Side-chain substitutions in a nanobody against a fern protein

The target was the Cyanovirin-N domain-containing protein from Ceratopteris richardii: MTQVTTRNVIAAAAFLFLMAVSNADADCNFAETCKDIQLEGPGLVAVCKTKDGYDALAFIDLDLEIGNKDGQLVYPGTGFSLSCSRIELIDGHVLSAYCTKNFRFESSTSTIDLNNCFQNYNGKLLPCSGSVENAAE

The starting nanobody, numbered sequentially like the target, was: QVQLVESGGGLVQAGGSLRLSCAASGSIGGIEFFGWYRQAPGKERELVAAILHYPDRTYYADSVKGRFTISRDNAKNTVYLQMNSLKPEDTAVYYCAADKSGSSDDYWGQGTQVTVSS

Co-folded model of the target and the binder:
């Protein structure tokens, strides 16, 4: 009775899983593969790793993706910078702003984690893929 | 479609200067930034410099800060890279690129060779 084949099969499966994992986990969490992340007005600028392994400059206009709903930053939304001030980026991925509430002209500080909103897609900042589509919300 | 055409590459001695040009044509509306990248044989492509459309914000790799200047002429739809105090390690093919916000489309020029001899 030979037992040699079972260990070789397990080792081959482990190599296949390692290869698959390296390609699969880029949904959202843009900051995992981007650096030098900054705000430029309502724009998010970063240096992001491409599939080919080089660094590329990436930009996304947060006013096309983030809104203010009654003093709270929301995704998806639009135009947050029109009614928010003191806009800053915390730890490279948390957007913080002081946002006006609609009906009382009051304001509150709100944060949103942009790692839940954007992905690095081959060196470009894009909204997260269809797995976080707003079809159910 | 955006077409990008680089020019101004060539052979120069160390310590010299070159100015690269990138002329943009086609449907250039909505471009958020232009960038210069370079790639030497056997090395990864690297970002050299970039310029946002607004505000006039520029970015430089640490290796070129103080020596290279990116600028644009909106009347000519042309982006420039002024390269001063050139070193042999600046030898590469230089590529112009353009990106639009929220788009997966990439626009690249054909590249222009810069060779710096010692």
């Amino acid at each position: 009775m030979t037992q040699v084949t079972t260990r070789n099969v397990i080792a081959a499966a482990a190599f296949l899983f390692l290869m698959a994992v390296s390609n699969a986990d880029a949904d959202c969490n843009f900051a995992e593969t981007c650096k030098d992340i900054q705000l430029e007005g309502p724009g998010l600028v970063a240096v992001c790793k491409t599939k080919d392994g080089y660094d590329a400059l990436a930009f996304i206009d947060l006013d096309l993706e983030i809104g203010n709903k009654d003093g709270q930053l929301v995704y998806p939304g639009t135009g947050f910078s029109l009614s928010c001030s003191r806009i800053e980026l915390i730890d490279g991925h948390v957007l913080s702003a002081y946002c006006t509430k609609n009906f009382r002209f009051e304001s509150s500080t709100s944060t949103i984690d942009l790692n839940n909103c954007f992905q690095n897609y081959n060196g470009k900042l894009l909204p997260c893929s269809g797995s976080v589509e707003n079809a159910a919300e | 479609q955006v077409q990008l055409v680089e020019s101004g590459g060539g052979l120069v001695q160390a310590g010299g200067s070159l100015r690269l040009s990138c002329a943009a044509s086609g449907s250039i509306g909505g471009i958020e930034f232009f960038g210069w990248y370079r790639q030497a044989p056997g090395k990864e492509r690297e970002l050299v410099a970039a310029i946002l459309h607004y505000p006039d914000r520029t970015y430089y790799a640490d290796s070129v800060k103080g020596r290279f200047t990116i600028s644009r002429d909106n009347a000519k739809n042309t982006v420039y890279l002024q390269m001063n105090s050139l070193k042999p390690e600046d030898t590469a093919v230089y590529y112009c690129a353009a990106d639009k916000s929220g788009s997966s489309d990439d626009y690249w020029g054909q590249g222009t060779q810069v060779t710096v001899s010692s």

Every structure here was predicted, and every statement about binding was drawn from those predictions, with nothing measured.

The first candidate carried Y59N in CDR2 and S101Y, S103W and S104D in CDR3, and its predicted effect was neutral. The new Y101 lay against target I60, L126 and P127, and W103 against target Q119, Y121 and L126, while binder position 59 gave up its hydrogen bond to target E40. Gains and losses may have cancelled, and the starting design stayed.

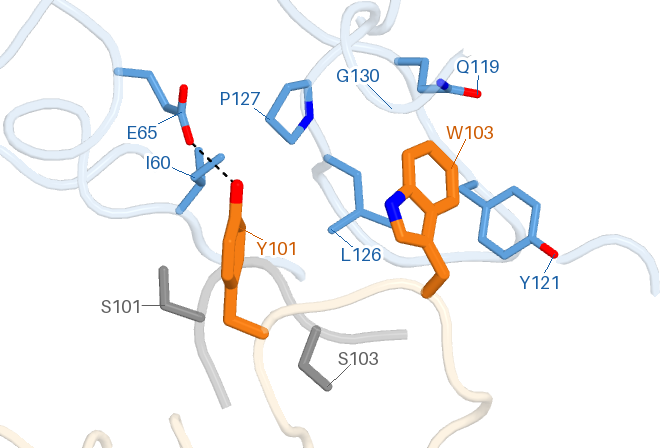
S101Y and S103W near target I60, E65, Y121 and L126, with old side chains gray, new ones orange and target residues blue. Only one of the repeated predictions is pictured each time, with dashes for its possible hydrogen bonds; only those that persist from model to model count as bonds in the text.

Next came L52Y, R57H, D99Q and D106E, a combination expected to be a much weaker binder. Originally, binder R57 in CDR2 had paired with target E40, and both CDR3 aspartates with target K124. Disturbing those salt bridges was a plausible cause, but the candidate could not be placed reliably on the target, and it was dropped.

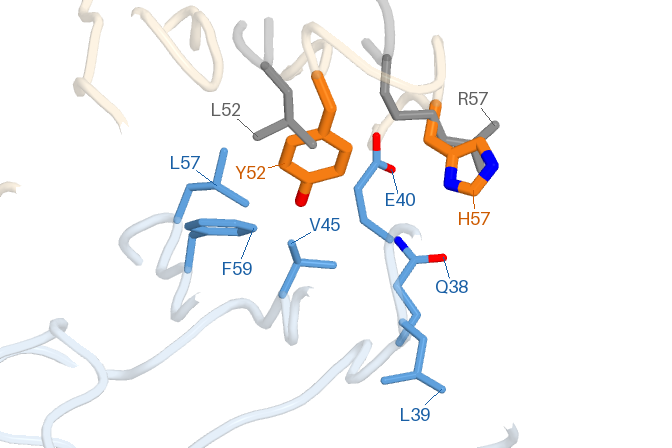
L52Y and R57H with target E40, V45, L57 and F59.

F33W, S104V and D106L together left predicted affinity about the same. Tryptophan has a ring NH that phenylalanine lacks, and W33 in CDR1 hydrogen-bonded to the backbone of target L57. The nanobody shifted, its framework Y37 moving from that backbone to the backbone of target D55. Binder position 106, meanwhile, lost its salt bridge to target K124. Nothing was kept.

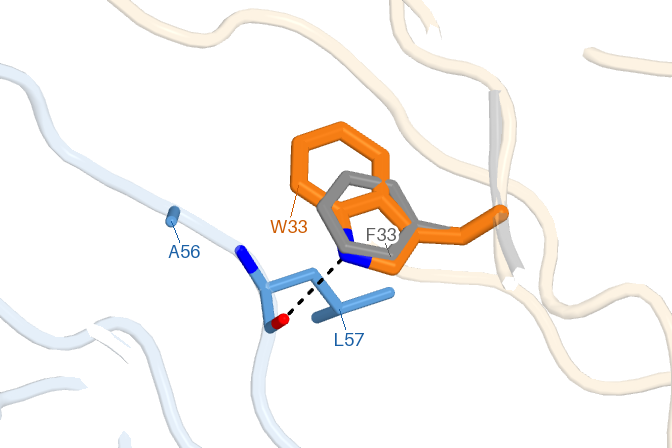
F33W beside target A56 and L57, with the old binder laid onto the new pose.

F33W then returned with R57F and S101P, and this set was expected to enhance affinity. Again the pose shifted and W33 bonded to the backbone of target L57. In CDR2, F57 traded the arginine's salt bridge for a ring lying against target strand residues Q38, E40 and V45. P101 let go of target F59 and D61. Since W33 had also appeared in a neutral candidate, its companions probably mattered. All three substitutions entered the best design so far.

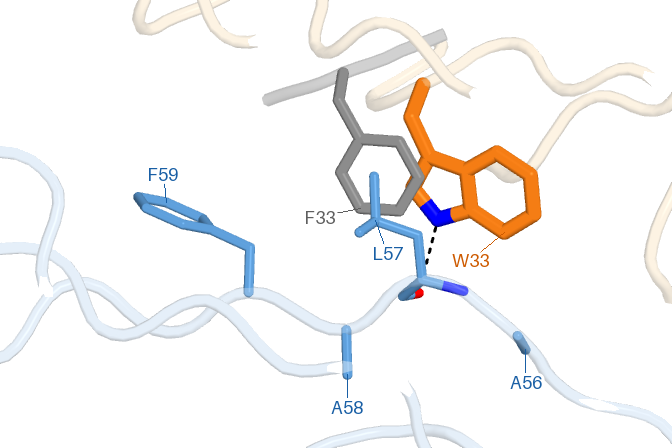
F33W with target A56, L57, A58 and F59.

On that background, E32Q had essentially no predicted effect. Glutamate and glutamine at this CDR1 position both only grazed target F59, so the charge seemed unimportant, and E32 stayed.

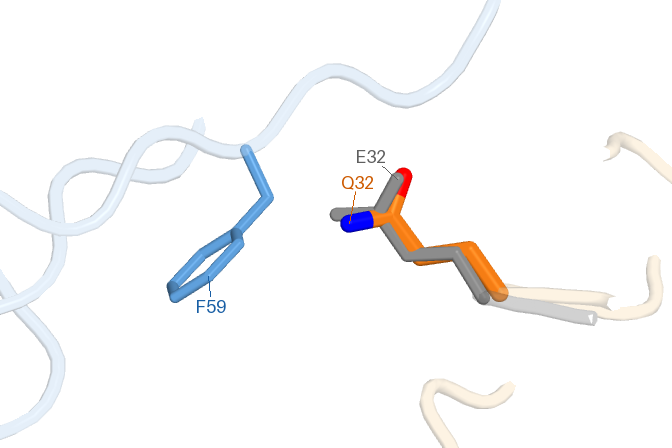
E32Q beside target F59.

A candidate with W33R, L52I, F57L and D106M was expected to bind about as well as the best design so far. R33 preserved the hydrogen bond to the backbone of target L57 and added one to that of target G123, suggesting that another donor could serve here. Binder I52 still touched target L57, and the new leucine met target E40 and F59, while M106 found no lasting partner. The set was not adopted.

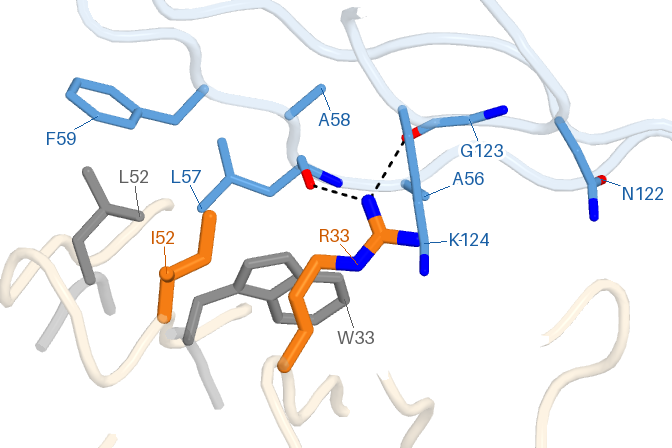
W33R and L52I with target L57, F59, G123 and K124.

Y54S, alone in CDR2, left expected affinity essentially unchanged. The binder's tyrosine had only brushed target F59, as did the serine, so the ring apparently contributed little. The design stayed as it was.

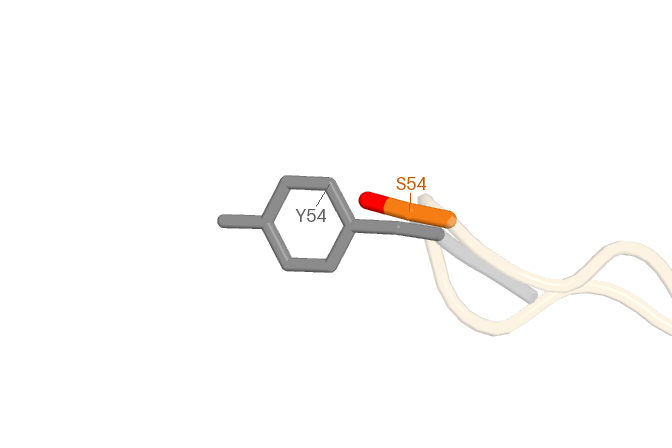
Y54S, with no target residue near enough to be drawn.

For A50Y, L52T, Y54F and Y59R, all in CDR2, the predicted effect was strongly negative. The small binder A50 had sat against target L57, and binder Y59 had hydrogen-bonded to target D36 while resting on target V47. Crowding at 50 or lost packing at 52 and 59 could have been responsible, though no trustworthy pose emerged to show it. All four were discarded.

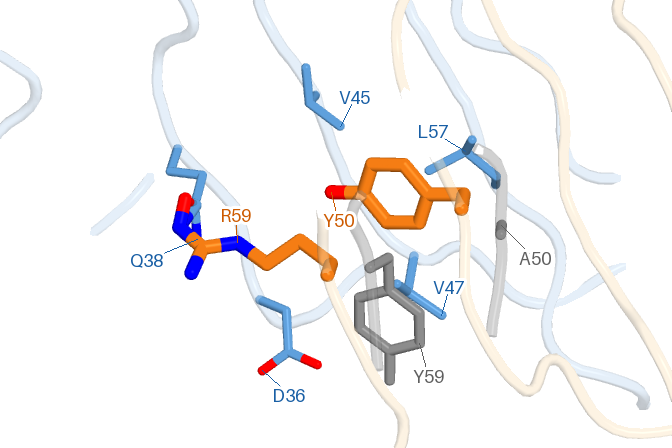
Y59R and A50Y with target D36, V45, V47 and L57.

The next candidate, with only S104E, was expected to be a stronger binder. This CDR3 serine had lacked a consistent partner. The longer, negatively charged glutamate formed a salt bridge with K51 in a target loop, and its backbone hydrogen-bonded to target N122. The binder's framework L47 also came against target D55. The new charge pair was the likeliest explanation, and E104 joined the best design so far.

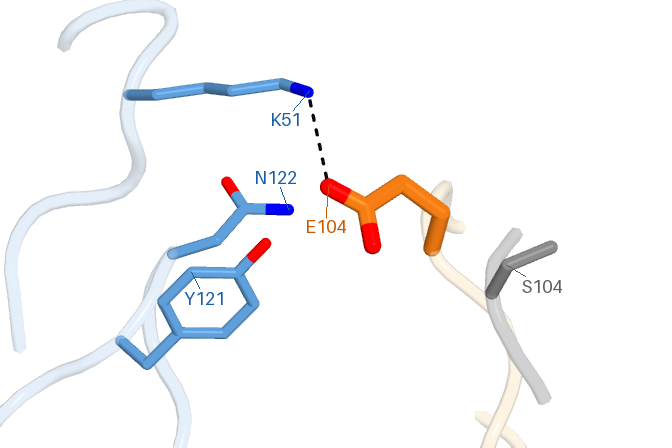
S104E with target K51, Y121 and N122.

W33F, E104V and D106L were together expected to reduce affinity. Binder F33 still lay against target A56 and L57 but could not donate the hydrogen bond. V104 kept the backbone bond to target N122 without the salt bridge to target K51, and L106 lost the aspartate's hydrogen bond to target Y54. These polar losses probably explained the decline, though their shares could not be separated. The candidate was set aside.

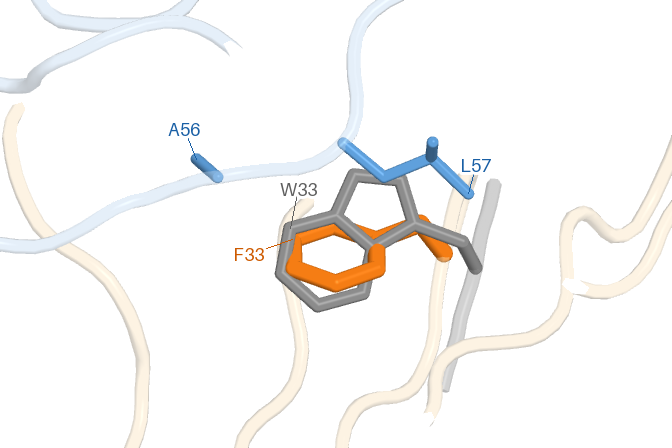
W33F beside target A56 and L57.

With E32N, L52T, D56N and D106G, the nanobody was expected to be a far weaker binder. Its E32 and D56 had scarcely reached the target, whereas L52 had rested on target L57 and F59, and D106 had bonded to target Y54. That made L52T and D106G the likelier causes, but there was no dependable model of the complex to check. None was carried forward.

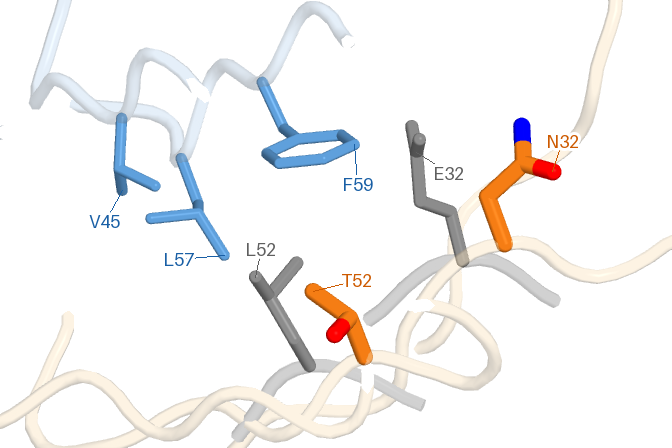
L52T and E32N with target V45, L57 and F59.

H53S, P55I, K100V and S103E made no appreciable difference to predicted affinity. In CDR2, I55 took over the proline's contacts with target E40 and F59, and position 53 remained without a regular partner. The two CDR3 positions only skimmed target K124, whatever their charge. The best design so far was retained.

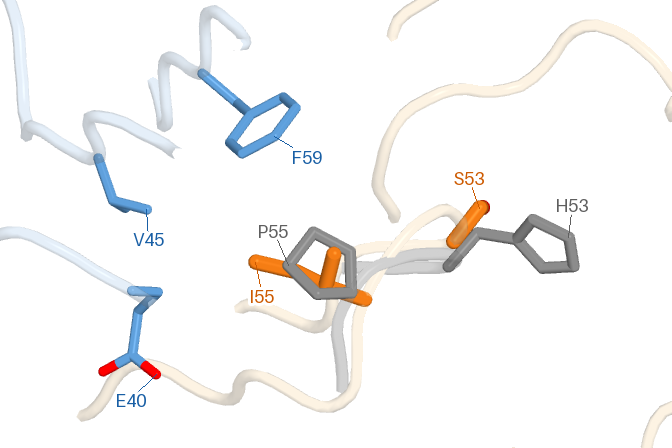
P55I and H53S with target E40, V45 and F59.

Then came L52Y, Y59L, D99A and S103D, which were expected to reduce affinity sharply. Binder Y52 still met target L57 and F59, but leucine at binder position 59 lost the tyrosine's hold on target D36 and V47, and A99 lost the salt bridge to target K124. Removing the hydroxyl and the charge may have been costly, and the bulkier Y52 may have unsettled its neighbours, since binder P55 and F57 also lost some packing. The set was rejected.

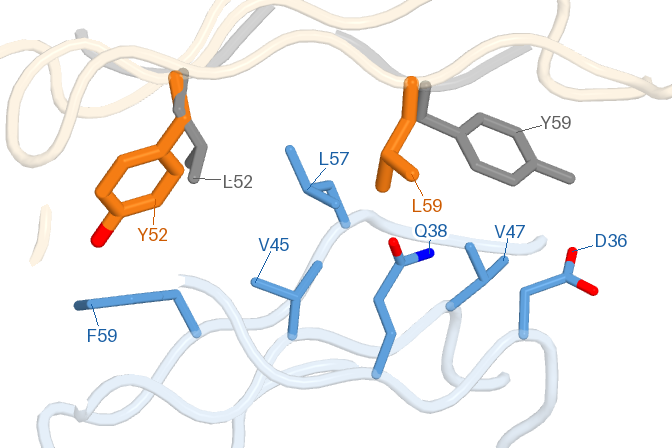
Y59L and L52Y with target D36, V47, L57 and F59.

For F34T, Y54S, P55I and D56N, the predicted effect was positive. The contacts did not explain why. Position 34 in CDR1 had no lasting target contact before or after, S54 and I55 did much as their predecessors had, and N56 gave up a faint touch on target E40. Binder L52 even lost its contact with target L57. Y54S and P55I had both appeared in neutral candidates, which pointed tentatively to F34T, D56N or the combination. All four were kept.

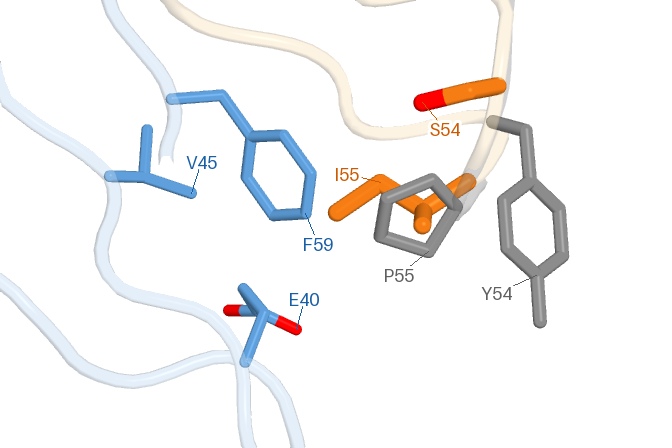
P55I and Y54S with target E40, V45 and F59.

G102S in CDR3 was expected to leave affinity about where it was. Neither glycine nor serine engaged the target consistently, although the backbone of binder K100 gained a hydrogen bond to target K124. The glycine stayed.

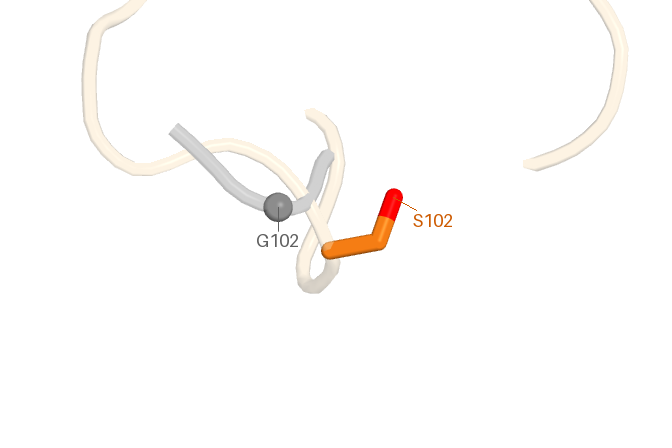
G102S, with no target residue close enough to appear.

The best design overall carried F33W, F34T, Y54S, P55I, D56N, R57F, S101P and S104E. Its interface was modelled with confidence, and it was expected to be a much stronger binder than the starting nanobody. Its sequence was: QVQLVESGGGLVQAGGSLRLSCAASGSIGGIEWTGWYRQAPGKERELVAAILHSINFTYYADSVKGRFTISRDNAKNTVYLQMNSLKPEDTAVYYCAADKPGSEDDYWGQGTQVTVSS

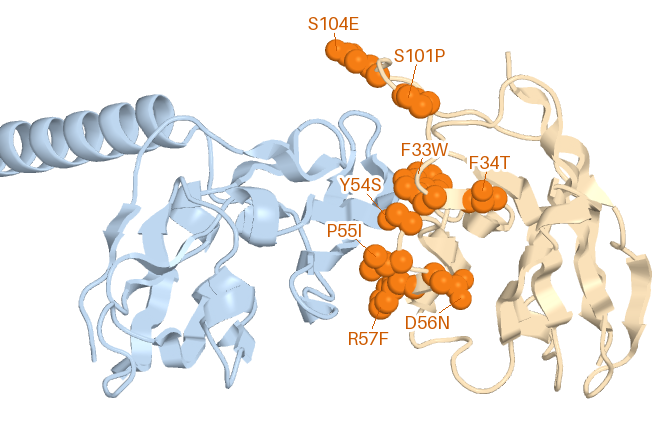
The whole final complex, with the target pale blue, the binder pale orange and the side chains that differ from the start as orange spheres.

Against this target, the predictions favored aromatic and nonpolar side chains covering the strands, secured by hydrogen bonds. Tryptophan at binder position 33 bonded to the backbone of target L57, a role arginine also filled, and framework Y37 bonded to that of target D55. In CDR2, a small A50 met target L57, aliphatic L52 and I55 met target F59, F57 covered target Q38, E40 and V45, and Y59 offered a ring to target V47 and a hydrogen bond to target D36. Framework L47 and W108 added packing against target V47 and Y54, respectively. In CDR3, the predictions favored glutamate at 104 facing target K51, the only gain traced to a single substitution, while D106 supplied a hydrogen bond to target Y54.

The predictions disfavored stripping the polar groups from binder positions 33, 104 and 106 together, and sets that replaced D99 or put a bulky residue at 50. Every large loss included tyrosine or threonine at binder position 52, always with other substitutions, whereas isoleucine was tolerated, so an aliphatic side chain looked the safer choice there.